Student: Which surface does this minibinder cover? The target is a flavin reductase family protein from the Terrabacteria group.

Target sequence: MSESRTKVKKVLPPATALYPLPAVLVSCAGEVEGVRRDNLITLAWTGVACAEPPMVAIAVRPSRFSHGLIARSGEFVVNVPSSGMSRAVDLCGNVSGRRRDKFALAGLTRAPARVVSAPVVAECPLALECRVRHTYRAGSHDLFVGEVVAVQADEDVVDPRDKIDVARLDPLCYGGGVYWRLGSRLGTYGYSRE

Starting binder, 80 residues: SELYDQLSPADQELYDSFRDQLEDELNEYRQNGNPDLLFQKLLDEYEDVQDHPNFSPELKAAAKELYDAILAQARAEAAQ

In silico complex, binder last:
Amino acid sequence: MSESRTKVKKVLPPATALYPLPAVLVSCAGEVEGVRRDNLITLAWTGVACAEPPMVAIAVRPSRFSHGLIARSGEFVVNVPSSGMSRAVDLCGNVSGRRRDKFALAGLTRAPARVVSAPVVAECPLALECRVRHTYRAGSHDLFVGEVVAVQADEDVVDPRDKIDVARLDPLCYGGGVYWRLGSRLGTYGYSRE
Amino acid sequence: SELYDQLSPADQELYDSFRDQLEDELNEYRQNGNPDLLFQKLLDEYEDVQDHPNFSPELKAAAKELYDAILAQARAEAAQ
Repeated sequence: MSESRTKVKKVLPPATALYPLPAVLVSCAGEVEGVRRDNLITLAWTGVACAEPPMVAIAVRPSRFSHGLIARSGEFVVNVPSSGMSRAVDLCGNVSGRRRDKFALAGLTRAPARVVSAPVVAECPLALECRVRHTYRAGSHDLFVGEVVAVQADEDVVDPRDKIDVARLDPLCYGGGVYWRLGSRLGTYGYSRE
Repeated sequence: SELYDQLSPADQELYDSFRDQLEDELNEYRQNGNPDLLFQKLLDEYEDVQDHPNFSPELKAAAKELYDAILAQARAEAAQ
């Protein structure tokens, strides 16, 4: 029985329909009117931007309180949650804690960063401490491109060679308004040549 | 508005960002039908602006005008 391989493409309006995305918690801190403030936000719009030096990017609306903190401090932390943290991550993205402590609201714990002044999220198995190197006004969002100046990872997500074990990390994913786990492993880079 | 037109270009960009954020909340309400969540989110976004390190007094005044207008629209839509 010959199966039809003809698939008709539907033309959709322009959209940011790049899937899958990570789901991360970004922490930042700075002084506002002489008072030390920090904050925690949920983002899906983040990715690797450069290998050497190592850089990651985050997209943040200029009107967000955390944009103001990041722009002034030049620092942020990308905290990578495990998939079991999806409820806390969702809470941070759906509750404004700007007048309230988002760490407390989400049941999360501040821990000191190694290099930057912003806190890390103790419960996240991986934290990337970043210093802003570039800022691009893309339109509705600014893209902060940060150099990763320190990496903290839980002992049990690091293999004997000090490499992040992504299966143990079990990072939270996002797409289509839904939180996801990673699926089954398919193969190691280059396996198509084996 | 006259307050908007008197803002610097940089302040207009922050105003536009805030407007877009409020309009996104209104659009989400139109899809989910939860008015209590809408009003909570609108208030939270406005309070965030009041603490924002880059909002000048002039920009805060324009943002308040916008917030009041969006709030009135949200109340009218929720009453229907």

Tutor: It covers an arginine-rich patch made mostly of loops. Binder helix 2 lies against target R61, P62, S63 and R137, helix 3 reaches F65 and the stretch from N94 to R99, and the following loop sits by target R72. All structures and outcomes here are computed, not measured.

Student: Each step builds on the best design so far, the incumbent. What happens with D24N and E45L?

Tutor: Binder D24, in helix 2, forms a salt bridge with target R61, while E45, in helix 3, has no regular partner. The pair is predicted to weaken binding greatly, and the binder cannot be placed reliably. Losing the charge facing R61 may be responsible, though neither replacement is tested alone.

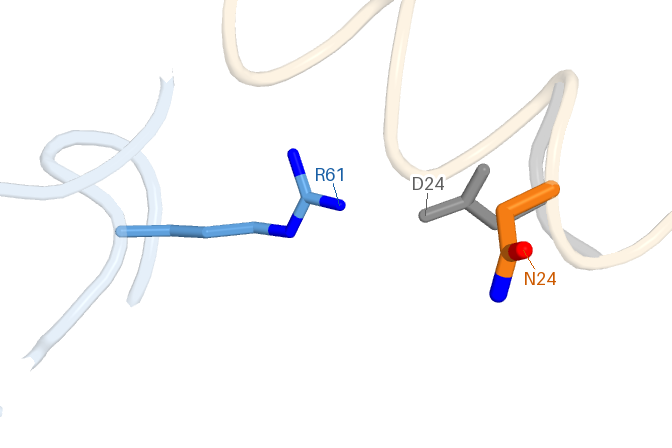
D24N overlaid on the earlier pose beside target R61, with the old side chain gray, the new one orange and target residues blue. Dashes in these pictures mark polar contacts in a single prediction; the text goes by what most predictions agree on, which may be fewer bonds.

Student: What about F18Q and Q21W, both in helix 2?

Tutor: Binder F18 grazes target S63, and Q21 hydrogen-bonds to it. By the model, this variant is far less likely to bind. No dependable arrangement emerges. Tryptophan may crowd the target loop, or removing phenylalanine may loosen the binder's own core.

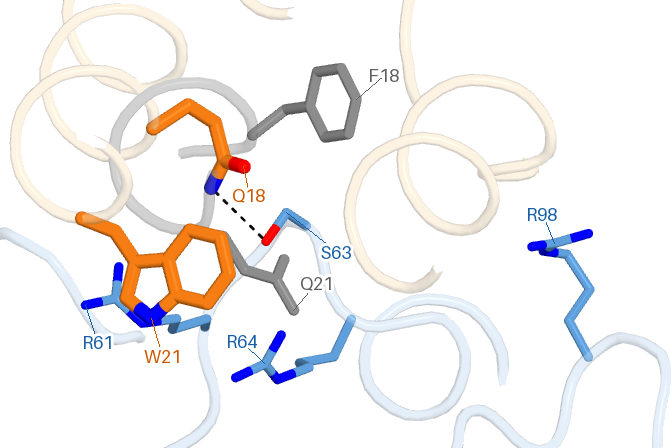
Q21W and F18Q with target R61, S63, R64 and R98.

Student: And D20Y with N54Q?

Tutor: Binder D20, in helix 2, brushes target R61, and binder loop residue N54 brushes target G68 and R72. Predicted binding weakens. The binder's placement becomes uncertain, so contacts cannot tell us why.

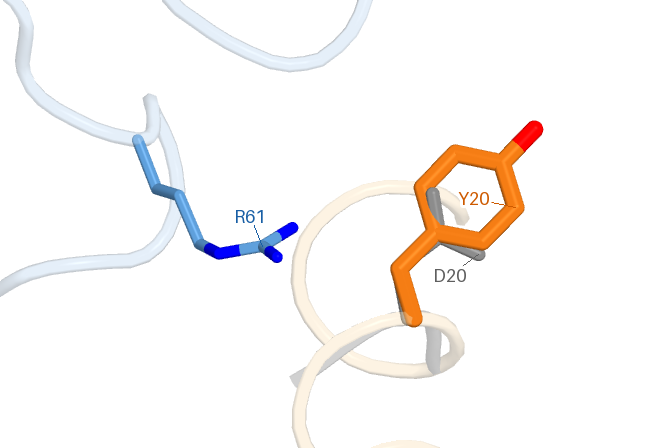
D20Y overlaid on the earlier pose near target R61.

Student: How do E45Q and P53Q fare?

Tutor: Binder E45 has no lasting contact, but P53 nestles against target V32, F65, G68 and R72, its backbone hydrogen-bonding to R72. The model makes binding much less likely and finds no convincing complex. Proline restricts the backbone, so it may hold the binder's loop in shape.

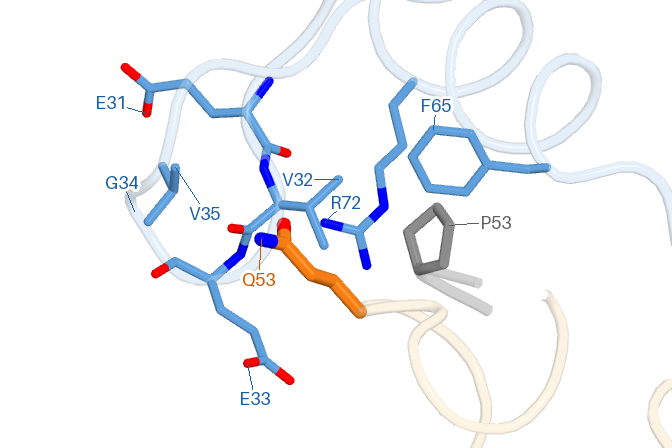
P53Q overlaid on the earlier pose near target V32, F65 and R72.

Student: What do S17Q and D44T do?

Tutor: Binder S17, in helix 2, rests against target P62 and S63 and hydrogen-bonds to S63. Binder D44, in helix 3, touches target S96. These replacements are predicted to weaken binding, leaving the docking unresolved. Glutamine may be too long for serine's niche, or threonine may suit the helix poorly.

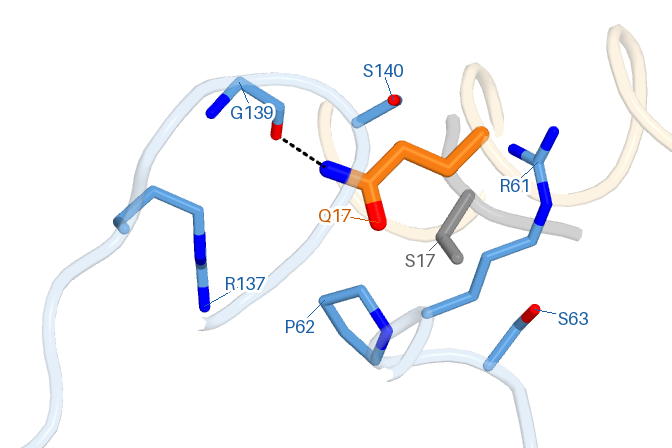
S17Q with target R61, P62, S63 and S140.

Student: What about D20S with N54D?

Tutor: Both old residues only skim the target, D20 at its R61 and N54 at its G68 and R72. This design is more likely to bind, by the model, and becomes the incumbent. Binder D54 forms a salt bridge with target R72, and S20 lightly touches target R61 and S140. Binder S17 trades its P62 contact and some bonding to S63 for hydrogen bonds with target R61 and S140. The new charge pair or this resettling could explain the gain.

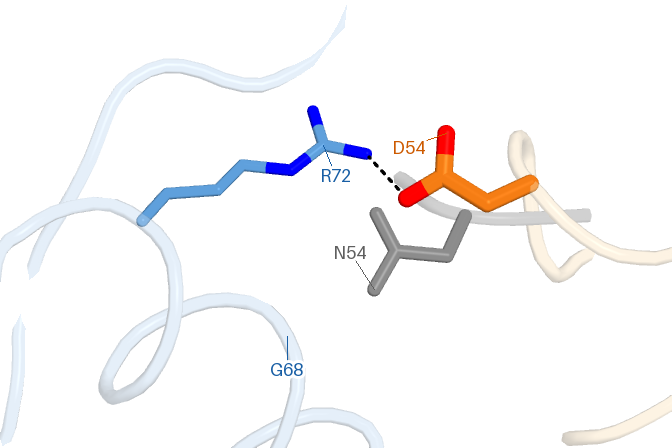
N54D with target G68 and R72.

Student: From there, what about E13R and D51E?

Tutor: Binder E13, in helix 2, makes a salt bridge with target R137. Binder D51, in helix 3, now leans on target R98 and pairs with R99. The step is predicted to strengthen binding, so both replacements are kept. E51 retains those partners. R13 lies against R137 despite their like charges, hydrogen-bonds to the backbone of target G139 and forms a salt bridge with target D142. Arginines can stack, and a nearby acid may offset their repulsion, but the credit cannot be divided.

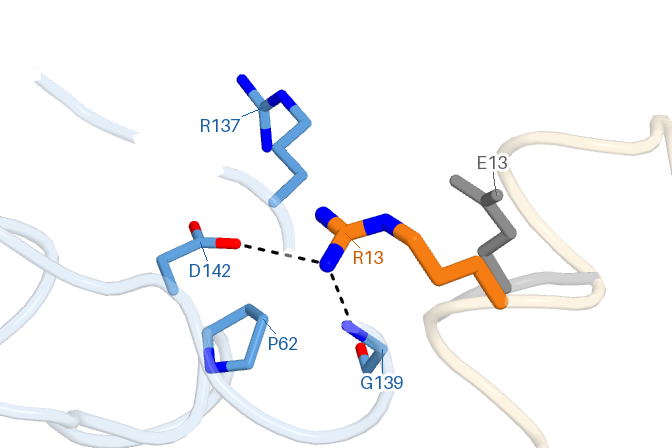
E13R with target P62, R137, G139 and D142.

Student: And Q21R with D48T?

Tutor: In this incumbent, binder Q21 hydrogen-bonds to target R61 and R64. Binder D48, in helix 3, touches target S63 and forms salt bridges with R64 and R98. Modelled binding weakens sharply, with no trustworthy placement. Adding a positive charge and removing a negative one probably both suit these arginines badly.

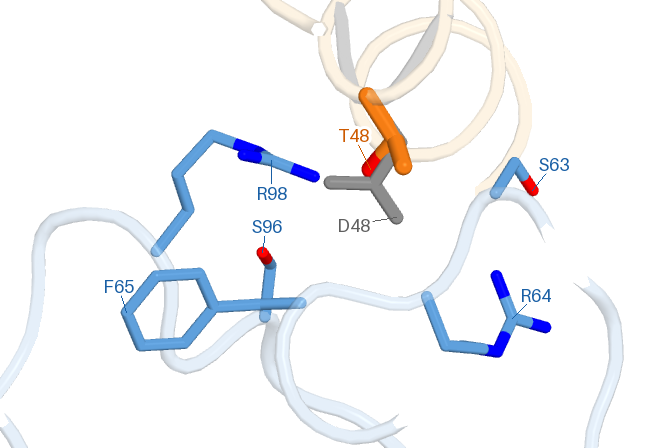
D48T overlaid on the earlier pose near target S63, R64 and R98.

Student: What follows from N34G and E51D?

Tutor: Binder N34 sits in a loop without a consistent target partner, while E51 meets target R98 and R99. The variant is less likely to bind, by the model. Yet D51 keeps the same partners, and binder D44 gains a salt bridge with target R100, so contacts don't explain it. Glycine's flexibility or aspartate's shorter reach might.

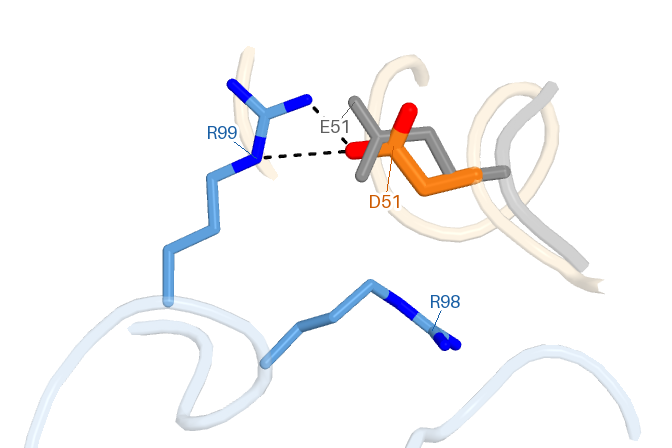
E51D with target R98 and R99.

Student: What does R13Y do alone?

Tutor: Binder R13 engages target R137, G139 and D142. Tyrosine is predicted to weaken binding. It still lies against R137 and bonds to the G139 backbone, and binder Q21 gains a hydrogen bond to target S63. However, the salt bridge to D142 becomes a hydrogen bond, which suggests that arginine's charge is useful here.

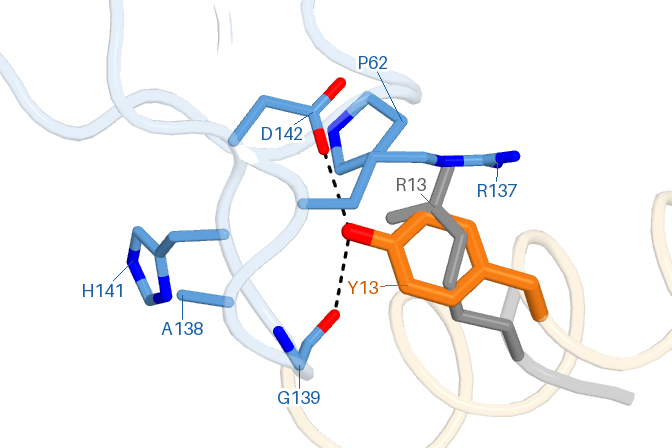
R13Y with target R137, G139 and D142.

Student: And K41E?

Tutor: Binder K41, in helix 3, rests on target N94 and hydrogen-bonds to it. The model rates the variant less likely to bind. E41 still touches N94 but loses the hydrogen bond, so lysine's long, donor-tipped side chain probably fits better, even on this positively charged surface.

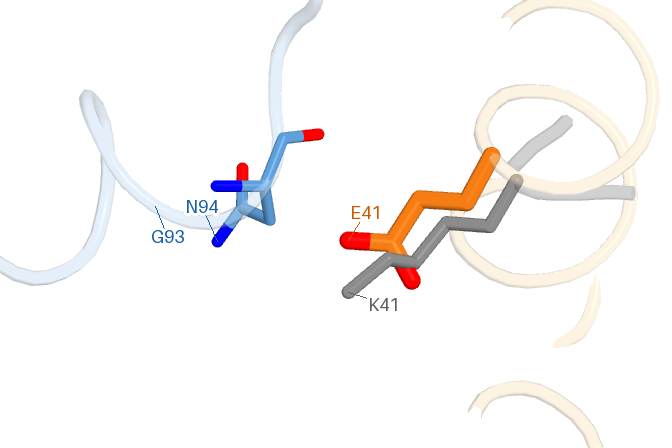
K41E with target G93 and N94.

Student: How about R13H with S17D?

Tutor: Binder R13 has its partners around target R137, while S17 tucks against target S140 and hydrogen-bonds to it and R61. Together the replacements are predicted to weaken binding severely, and no reliable complex appears. Histidine is shorter than arginine and mostly neutral, and aspartate may be hard to accommodate so close to the target backbone.

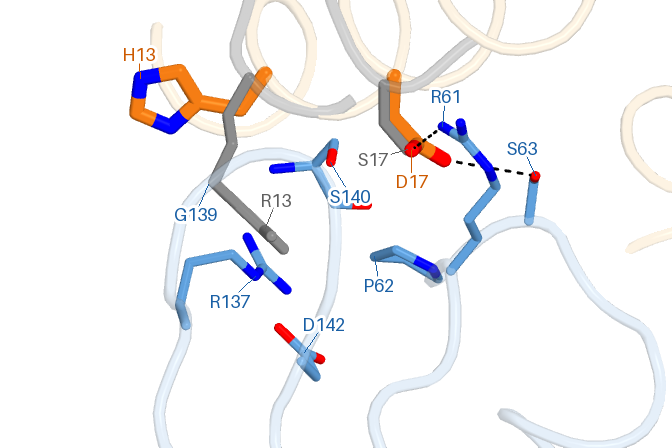
S17D and R13H with target R61, R137, S140 and D142.

Student: What about L14F and L37T?

Tutor: Binder L14, in helix 2, sits against target P62, and L37, in helix 3, just reaches target N94. Binding becomes far less likely, by the model. F14 stays on P62, while T37 has no persistent contact. Binder S17 gains contact with P62, and E51 adds bonds to target R98, so the contacts hardly explain so large a drop. The leucines may support the binder's own helical packing.

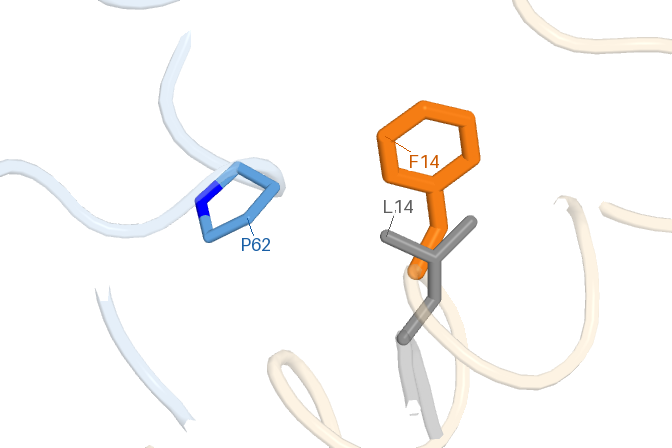
L14F with target P62.

Student: What happens with E45D?

Tutor: In the incumbent, binder E45 forms a salt bridge with target R64. Shortening it is predicted to strengthen binding, and D45 is carried forward. It has no stable target contact, so the gain belongs to this replacement but the contacts leave it unexplained.

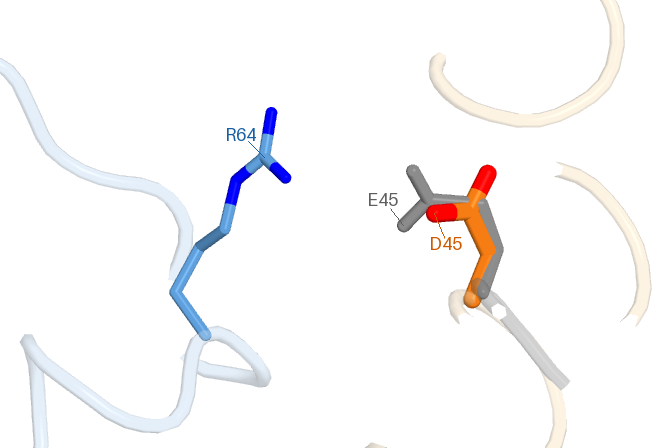
E45D with target R64.

Student: And L14P with E47W?

Tutor: Binder L14 touches target P62, and E47, in helix 3, pairs with target R99. The model finds this variant less likely to bind. P14 still meets P62, while W47 gives up the salt bridge and leans on target R98. Among other shifts, binder S20 loses a hydrogen bond to target R61, and D44 gains one to the backbone of target G97. Proline may distort helix 2, and the lost charge may also matter.

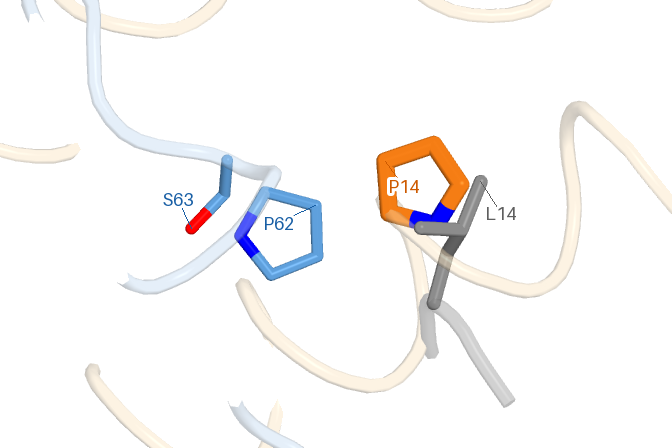
L14P with target P62 and S63.

Student: What does E23R do?

Tutor: Binder E23, in helix 2, makes no sustained target contact. The variant is about as likely to bind, by the model, and the incumbent stays. R23 finds no partner either, which probably explains why the charge reversal is tolerated.

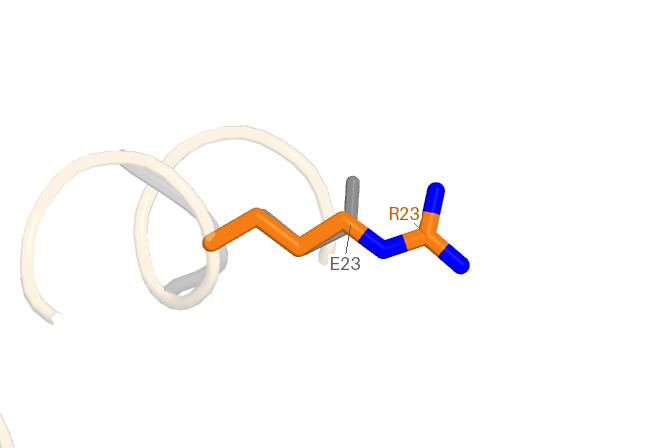
E23R, with no target residue near enough to draw.

Student: Which design is best overall?

Tutor: The one carrying E13R, D20S, E45D, D51E and N54D. By the model, it is far more likely to bind than the starting design, and its interface is predicted with confidence.

Final binder: SELYDQLSPADQRLYDSFRSQLEDELNEYRQNGNPDLLFQKLLDDYEDVQEHPDFSPELKAAAKELYDAILAQARAEAAQ

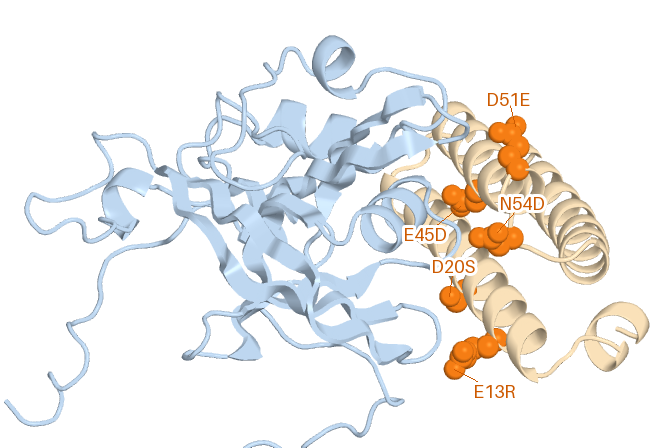
The whole final complex, with the target pale blue, the binder pale orange and side chains that differ from the start as orange spheres.

Student: So what does this target want from a binder?

Tutor: The predictions favor acids facing its loop arginines: binder D24 at target R61, D48 at R98, and E47 and E51 at R99. Along helix 2, they favor leucine at 14 against target P62, small polar serines at 17 and 20 by target S140 and R61, and glutamine at 21 against R61. Binder L37, D44 and F55 complete the interface at target N94, S96 and S63, respectively. Much of this rests on paired replacements or contacts alone.

Single replacements give clearer preferences: arginine over tyrosine at 13, lysine over glutamate at 41 facing target N94, and aspartate over glutamate at 45. Salt bridges alone are an imperfect guide, since those from binder R13 to target D142 and binder D54 to target R72 do not persist in the final model, though R13 still lies against R137.

The predictions argue against removing the acids at 24, 47 and 48, putting bulky residues at 17, 20 or 21, or disturbing binder L14 and P53. Nor do they favor adding negative charge everywhere, as each side chain needs to suit its own target neighbour.